A site made of exposed strand backbone, a tryptophan and several arginines and lysines poses a mixed chemical problem: a binder has to find hydrogen-bond partners, cover an aromatic ring and live with a good deal of positive charge. The site here belongs to a Sphingobacterium protein annotated as nitrite reductase (NADH) small subunit/3-phenylpropionate/trans-cinnamate dioxygenase ferredoxin subunit, and the binder is a 122-residue nanobody.

The target sequence: MEWHKVPVKIDESRNYVKALHVAGKKLCLISENGVISVTSSRCPHAGADLTKGWCEGGKLICPFHRHRFNIETGAGDEQQHNYIRVYPLKKENGDYYIGIDKSLWNKIFG

The starting nanobody: QVQLVESGGGSVQPGESLRLSCQASGRFSSIIFMAWYRQAPGKQRELVARIFDGGRIEYGDSAWGRFTISRDNTRNTVYLQMTSLNVEDTAVYYCNGVLTEIYDDETNYQYWGRGTQVTVSS

Predicted complex (target, then binder):
């Protein structure tokens, strides 16, 4: 597990969905009602860009076909049979850090 | 900053019509969608209608056949035409939108208006 400082100021007081570029990855940063989450940026349904979506009722909404994903667990709605990755996030001394694990499969297939 | 401002609320009798307006003001680069929600006393806020930048429309259950959402792109204004109003339509109607700001085009911010009261009384 490698911890990377989130390179942008996170405004916890507003609701938004934003592209986040960190550690060579494009990720999805979400703020909804004080809950901060970082997820993968590609919808498993046809590869749509989740950073162009919005959040509603604790769910990240894909802009293409309105697939819905829980921002805390990454689970899609039951009928979707899919999920997205939610990255570990911690706050230390006013800064946010995202946990990125360089898995063995990346080393094998690299 | 972007602001959403509602107008057109008021008191009407059952069976009458009312048109709400919501204007987006301030500096923004694009609109993802604009929407109307409502909240009646003691109830949760619910979607009435949503219109996307490309013109696709979604209606909530309460709007079926009676309400029409439309948009004037030249004024950045969204309308909710309500017909055949009944007492159960009494609520505060909120404008909602997801927009990108002119100086932060990678962030889809959510905005809410202050709401406009609609009262239907017999």
């Amino acid at each position: 597990m490698e911890w990377h400082k989130v390179p942008v100021k996170i405004d916890e007081s507003r609701n938004y969905v934003k592209a986040l570029h960190v550690a060579g990855k494009k990720l999805c940063l979400i703020s909804e009602n004080g809950v901060i989450s970082v997820t993968s940026s590609r919808c498993p349904h046809a590869g749509a860009d989740l950073t162009k979506g919005w959040c509603e009722g604790g769910k990240l909404i894909c802009p293409f076909h309105r697939h819905r994903f829980n921002i805390e667990t990454g689970a899609g709605d039951e009928q979707q049979h899919n999920y997205i990755r939610v990255y570990p996030l911690k706050k230390e001394n006013g800064d946010y850090y995202i946990g990125i694990d360089k898995s063995l499969w990346n080393k094998i297939f690299g | 900053q972007v602001q959403l401002v509602e107008s057109g609320g008021g008191s009407v009798q059952p069976g009458e019509s009312l048109r709400l307006s919501c204007q987006a003001s301030g500096r923004f680069s694009s609109i993802i969608f604009m929407a109307w929600y409502r909240q009646a006393p003691g109830k949760q806020r619910e979607l009435v209608a949503r219109i996307f930048d490309g013109g696709r429309i979604e209606y909530g259950d309460s709007a079926w056949g009676r309400f029409t959402i439309s948009r004037d792109n030249t004024r950045n204004t969204v309308y909710l035409q309500m017909t055949s109003l009944n007492v159960e339509d009494t609520a505060v109607y909120y404008c909602n939108g997801v927009l990108t700001e002119i100086y932060d085009d990678e962030t889809n911010y959510q905005y809410w208006g202050r709401g406009t009261q609609v009262t239907v009384s017999s």

Numbering runs sequentially along each chain, with no antibody scheme applied. Initially, the nanobody's CDR3 pairs backbone to backbone with target Asn15, Val17 and Ala19, while side chains from all three CDRs gather around target Trp54. Every structure and verdict on binding here is computed, and none has been measured. Each candidate is built on the best design so far, the incumbent, and compared with it.

The first candidate carries Phe33→Leu in CDR1, where the phenylalanine rests against target Trp54. It is expected to be a weaker binder, so the starting design stays. Leucine still reaches the tryptophan, but probably covers its flat ring less well than an aromatic partner does.

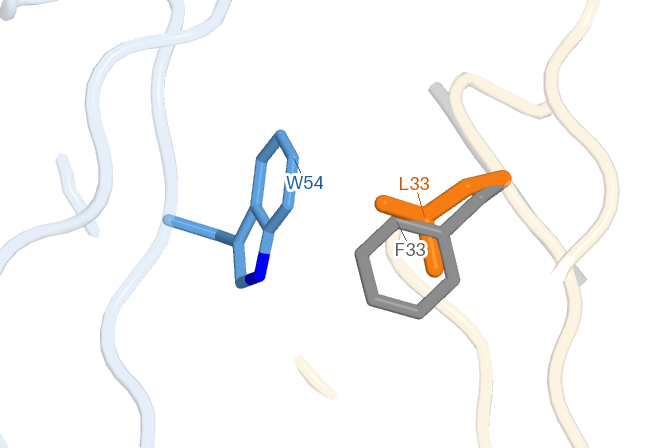
Phe33→Leu beside target Trp54, with the old side chain in gray, the new one in orange and the target in blue. Here and below, any dashes link polar atoms that lie close in one sampled model; a bond that most other predictions lack is treated as absent in the text.

Next come two CDR3 substitutions, Glu106→Asp and Gln110→Ser. The old residues lie against target Ala19 and Asn15, respectively, and pair with their backbones; Gln110 also hydrogen-bonds to the backbone of target Cys55. The expectation is a stronger binder, and both substitutions enter the incumbent. Ser110 keeps only the backbone bond to Asn15, Asp106 merely grazes the target, and binder Thr107 and Asn108 lose hydrogen bonds to target Lys18 and Thr51. These losses do not explain the gain, and neither substitution can be credited alone.

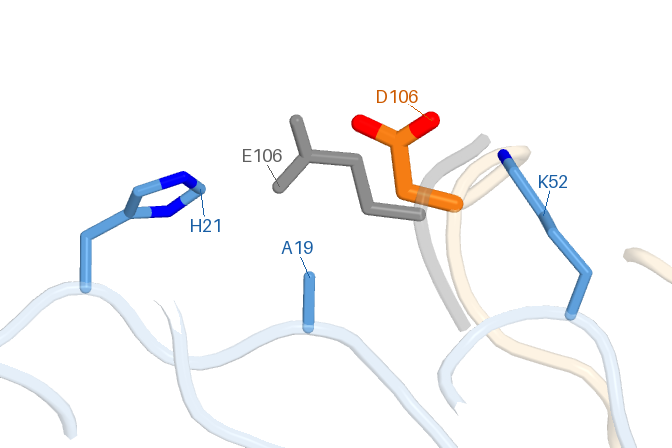
Glu106→Asp with target Ala19, His21 and Lys52.

In CDR2, Phe52→Glu replaces a ring that touches target Trp54 and Arg66. Predicted binding is about the same, and Phe52 stays. The glutamate forms a salt bridge with Arg66, but the ring's packing is gone and binder Glu58 loses its own bridge to that arginine. One ion pair seems simply to displace another.

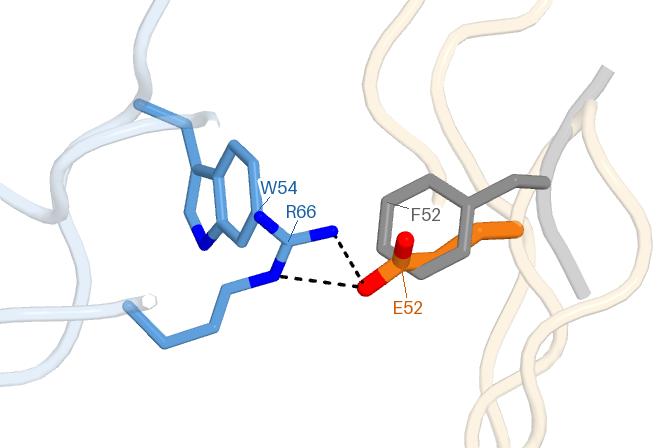
Phe52→Glu with target Trp54 and Arg66.

Phe33→Leu now appears together with Tyr109→Asn. Phe33 sits against target Trp54, and Tyr109, in CDR3, lies on target Arg14 and Tyr16. The pair is expected to make a far weaker binder and is dropped. No reliable bound structure emerges, so there are no new contacts to inspect. Leu33 alone costs less in the starting design, which hints that removing the tyrosine ring adds to the damage, though that effect is not isolated.

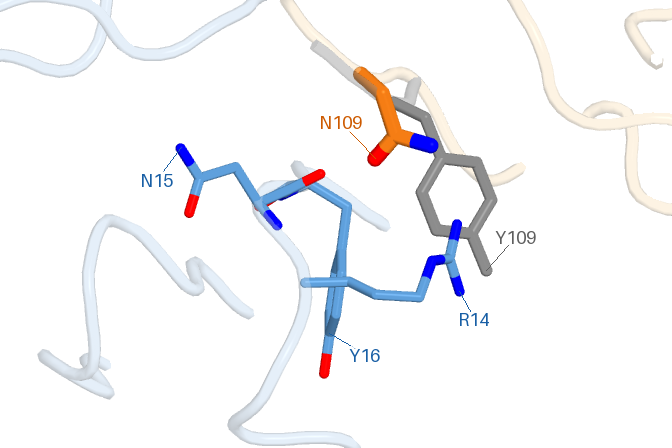
Tyr109→Asn with target Arg14, Asn15 and Tyr16.

Arg50→Lys alters a CDR2 residue that forms a salt bridge with target Glu56 while sitting near the positive charge of target Arg66. This candidate is expected to bind about as well as the incumbent and is not adopted. Lysine keeps the bridge and avoids the close approach to Arg66, which suggests that either cation serves and that the repulsion costs little.

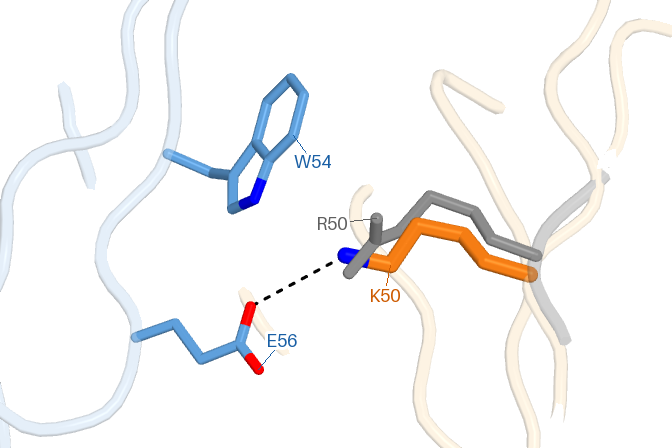
Arg50→Lys with target Trp54 and Glu56.

Two CDR3 neighbours change together in Thr107→Phe and Asn108→Ser. The threonine nestles against target Tyr16 and Lys18, while the asparagine pairs backbone to backbone with target Val17 and hydrogen-bonds to the main chain of target Lys52 and Gly53. A much weaker binder is expected, and the incumbent stands. The nanobody cannot be placed on the target with confidence. A phenyl ring may be too bulky for the threonine's spot, or serine too short to reach the target loop, but this candidate cannot separate the two.

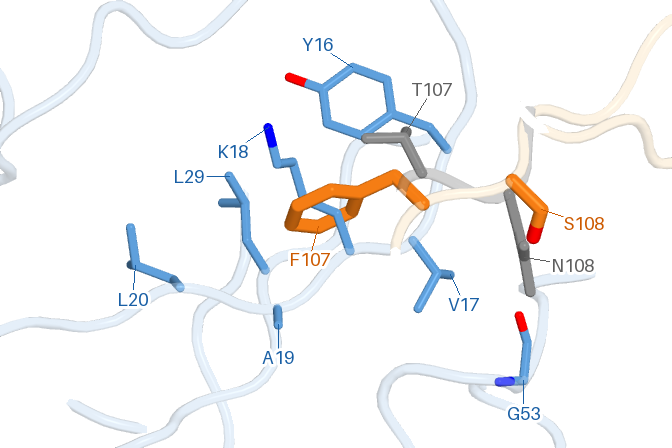
Thr107→Phe and Asn108→Ser, laid onto the earlier design's pose, with target residues including Tyr16, Val17, Lys18 and Gly53.

Val98→Leu enlarges a CDR3 side chain that touches target Trp54. Expected binding is essentially unchanged, so valine remains. Leucine contacts the same ring, and binder Arg50 now leans on it too. There appears to be room for an extra carbon, with no clear reward for it.

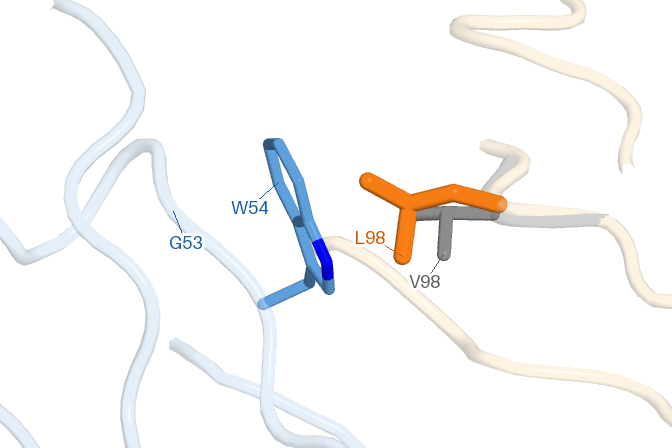
Val98→Leu with target Gly53 and Trp54.

Tyr109→Phe takes the hydroxyl off the ring that lies on target Arg14 and Tyr16. The candidate is expected to be a comparable binder, and tyrosine is retained. Phenylalanine meets the same two residues, so the useful part of this side chain is probably the ring, which offers a flat face to both an arginine and another aromatic.

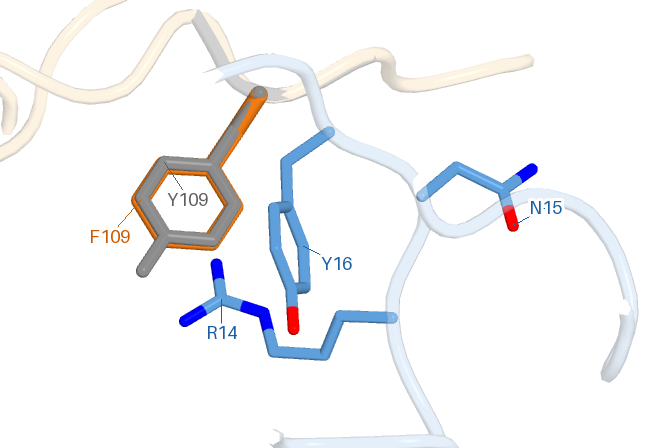
Tyr109→Phe with target Arg14, Asn15 and Tyr16.

Further along CDR3, Tyr111→Val replaces a residue that hydrogen-bonds to target Arg14. The prediction is neither stronger nor weaker binding, and the incumbent stays. Valine makes no lasting contact with the target, while binder Gln1 comes to rest against Arg14. Either the hydrogen bond is worth little or the new contact offsets its loss.

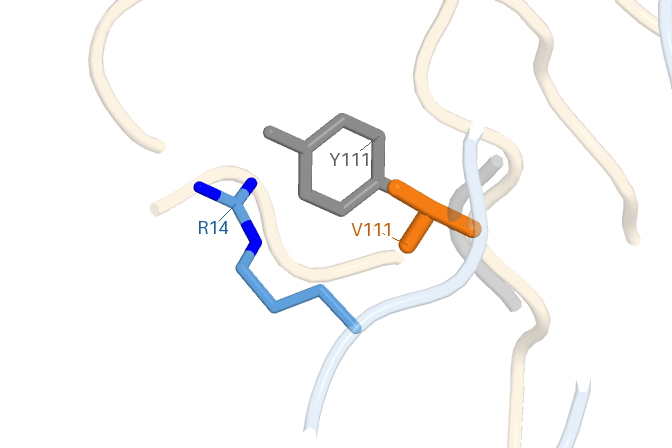
Tyr111→Val with target Arg14.

Tyr111→Arg puts a different side chain in place of that same hydrogen-bond partner of target Arg14. This one is expected to be a weaker binder and is set aside. The new arginine brings its positive charge close to Arg14. Since valine gives up the hydrogen bond at no evident cost, repulsion is the likelier cause.

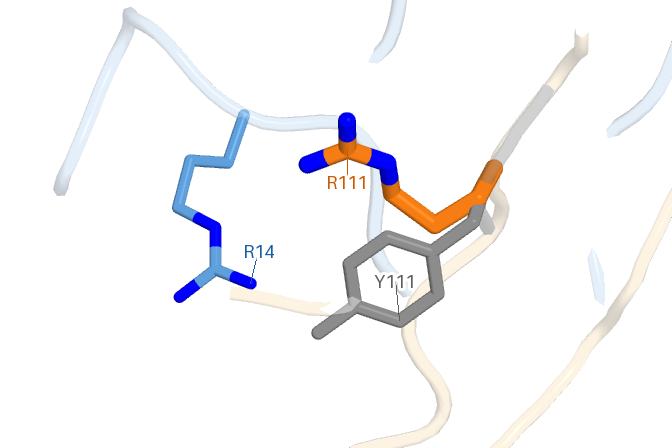
Tyr111→Arg with target Arg14.

Thr107→Asp introduces an acid where the threonine touches target Tyr16 and Lys18. The result is expected to be a far weaker binder, so Thr107 stays. There is no dependable model of the complex. Although a nearby lysine might seem to invite a carboxylate, aspartate lacks threonine's methyl group and is costly to strip of water, which may suit a snug packing position poorly.

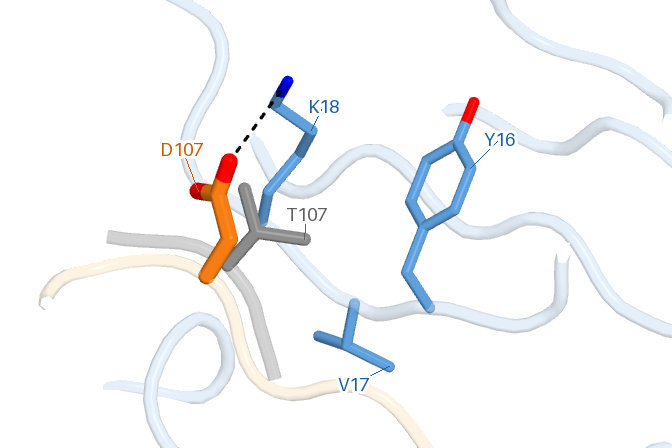
Thr107→Asp with target Tyr16, Val17 and Lys18.

Asn108→Arg changes the residue that pairs with the backbone of target Val17 and hydrogen-bonds to the main chain of target Lys52 and Gly53. This candidate is expected to be a stronger binder and becomes the incumbent. Arginine keeps the Val17 pairing, gives up the other hydrogen bonds and lies against Lys52, despite their like charges. Both side chains have long hydrocarbon stems, and their packing plausibly outweighs the repulsion.

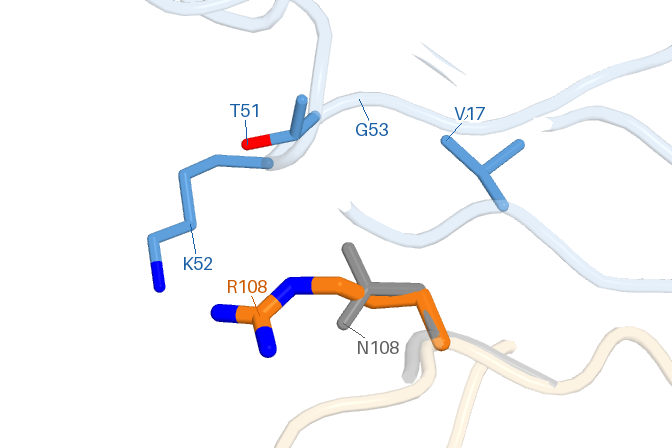
Asn108→Arg with target Val17, Thr51, Lys52 and Gly53.

Leu99→Phe concerns a CDR3 residue with no persistent target contact. A stronger binder is expected, and Phe99 is carried forward. The phenylalanine has no persistent target contact either, so the interface does not explain the gain. It might steady the loop from within, but that is conjecture.

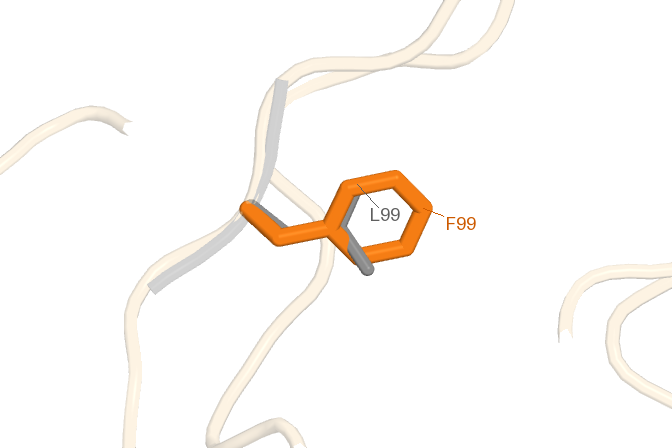
Leu99→Phe, with no target residue close enough to be drawn.

Val98→Ala and Tyr111→His are tried together, the valine having touched target Trp54 and the tyrosine having hydrogen-bonded to target Arg14. The combination is expected to be a weaker binder and is not kept. Alanine falls out of steady contact, and histidine only brushes Arg14. Given that position 111 tolerates valine, lost packing on the tryptophan is a reasonable suspect, though histidine may contribute.

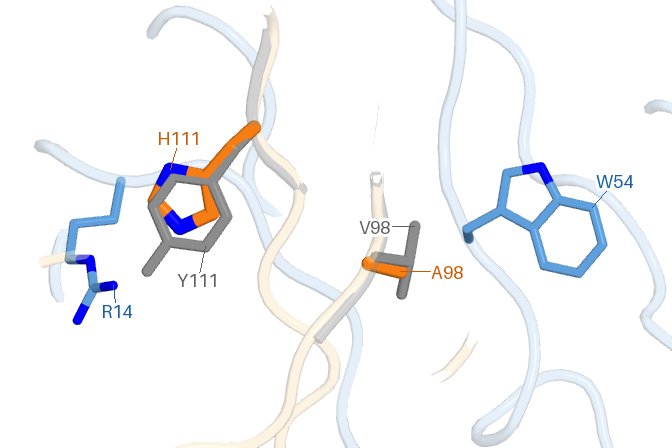
Val98→Ala and Tyr111→His with target Arg14 and Trp54.

Arg108→Ser shortens the residue that rests on target Lys52 and pairs with target Val17. Predicted binding is far weaker, and arginine stays. Serine retains only the backbone pairing. Elsewhere, binder Asp106 and Thr107 gain hydrogen bonds to target Ala19 and Lys18, while binder Arg50 and Trp112 lose their packing on target Trp54 and Glu56. The long side chain may help seat the whole nanobody, and the added hydrogen bonds apparently cannot replace it.

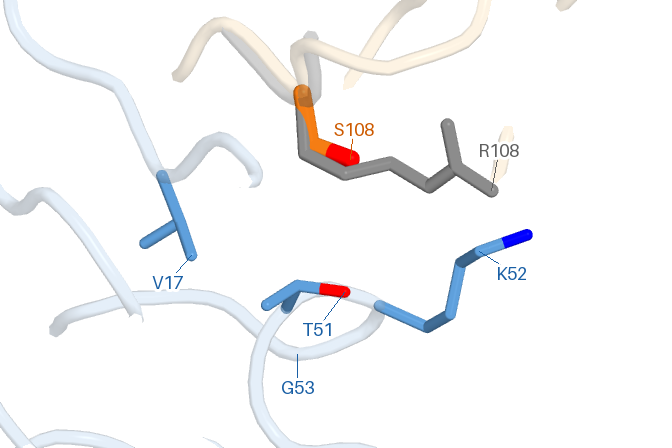
Arg108→Ser with target Val17, Thr51, Lys52 and Gly53.

Arg108→Glu reverses the charge of the side chain lying against target Lys52. It is expected to give a much weaker binder, leaving the incumbent in place. No trustworthy bound arrangement is found, so the cause is uncertain, but simple charge matching with Lys52 is a poor guide here. Glutamate is shorter than arginine and, unlike arginine or asparagine, has no side-chain hydrogen-bond donor for nearby backbone carbonyls.

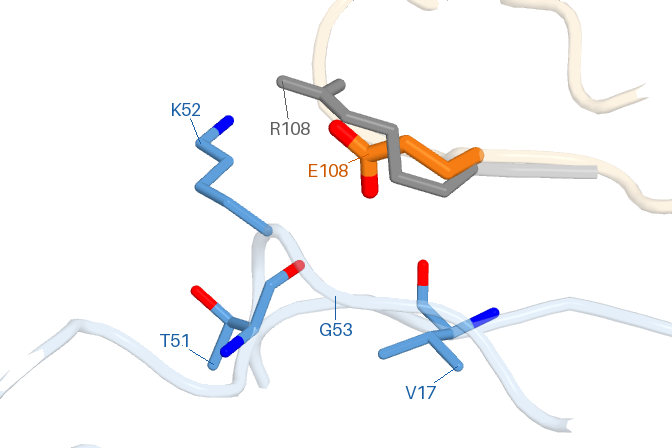
Arg108→Glu with target Val17, Thr51, Lys52 and Gly53.

Ser110→Thr adds a methyl group to a residue that pairs with the backbone of target Asn15. The candidate is expected to bind about equally well, and serine is kept. The pairing survives, and binder Glu58 picks up packing against target Arg66. Position 110 seems to work mainly through its backbone.

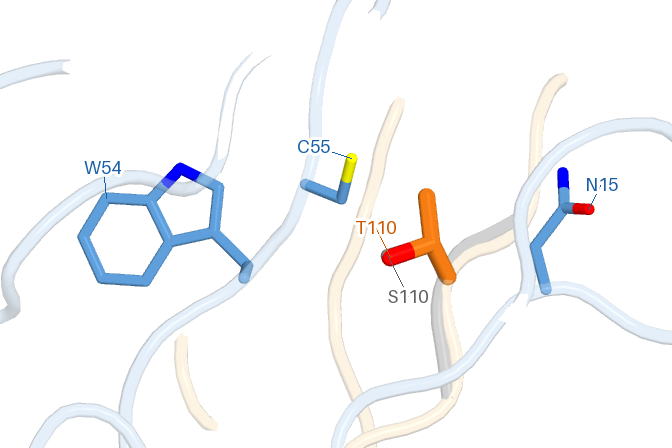
Ser110→Thr with target Asn15, Trp54 and Cys55.

Val98→Gly and Tyr109→Leu alter the valine on target Trp54 and the ring on target Arg14 and Tyr16. Together they are expected to make a far weaker binder, and neither is adopted. Glycine has no stable target contact, and leucine only skims target Arg14, Asn15 and Tyr16. Binder Thr107 also comes off target Lys18, and binder Tyr111 loses its bond to Arg14. A salt bridge from binder Asp104 to Lys18 and packing of binder Glu58 on target Arg66 appear, but probably cannot make up for thinning two packed patches at once.

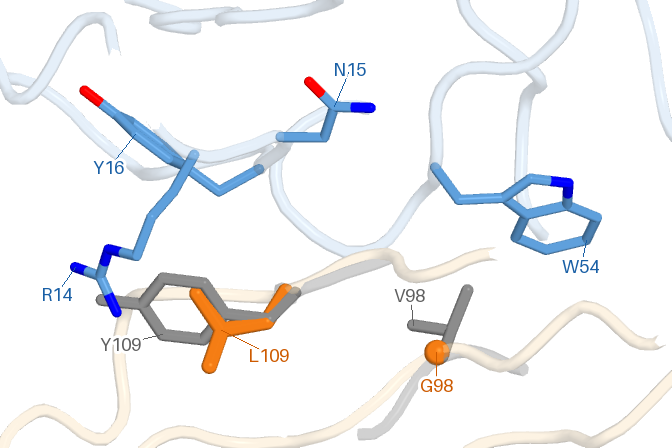
Val98→Gly and Tyr109→Leu with target Arg14, Asn15, Tyr16 and Trp54.

The best design overall carries Leu99→Phe, Glu106→Asp, Asn108→Arg and Gln110→Ser, all in CDR3. It is expected to be a far stronger binder than the starting nanobody, and its interface is modelled with confidence.

Its sequence: QVQLVESGGGSVQPGESLRLSCQASGRFSSIIFMAWYRQAPGKQRELVARIFDGGRIEYGDSAWGRFTISRDNTRNTVYLQMTSLNVEDTAVYYCNGVFTEIYDDDTRYSYWGRGTQVTVSS

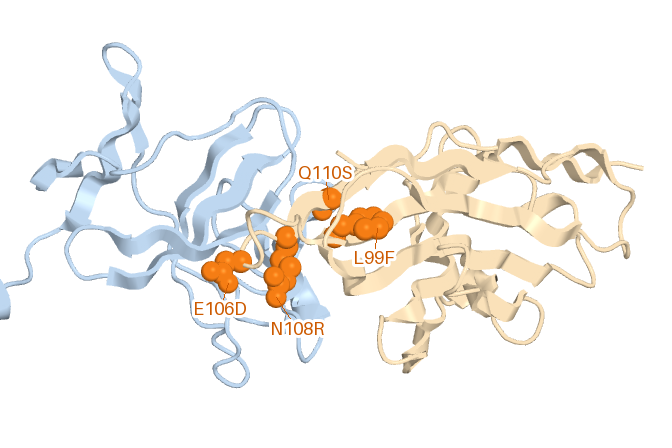
The whole final complex, with the target in pale blue, the binder in pale orange and the side chains that differ from the start as orange spheres.

Against this target, the predictions favor a CDR3 whose backbone pairs with target Val17 and Asn15 through positions 108 and 110. Along that stretch they prefer threonine at 107 against target Tyr16 and Lys18, arginine at 108 against target Lys52, an aromatic ring at 109 on target Arg14 and Tyr16, and serine or threonine at 110. In the final model, binder Asp106 forms a salt bridge with Lys52, which may ease the repulsion from Arg108. Phenylalanine is favored at 99 for reasons the contacts do not reveal.

They also favor keeping target Trp54 covered, with phenylalanine at binder position 33 and valine or leucine at 98, supported by binder Arg50 and Phe52. Around this core, binder Glu58 and Glu101 pair with target Arg66 and Arg14, and framework residues Tyr37 and Trp112 rest on target Glu56. Binder positions 50, 52 and 111 allow some variation. The things to avoid are an acid at 107 or 108, serine at 108, leucine at 33 and arginine at 111. Shrinking position 98 or removing the ring at 109 also looks unwise, although that evidence comes only from paired substitutions.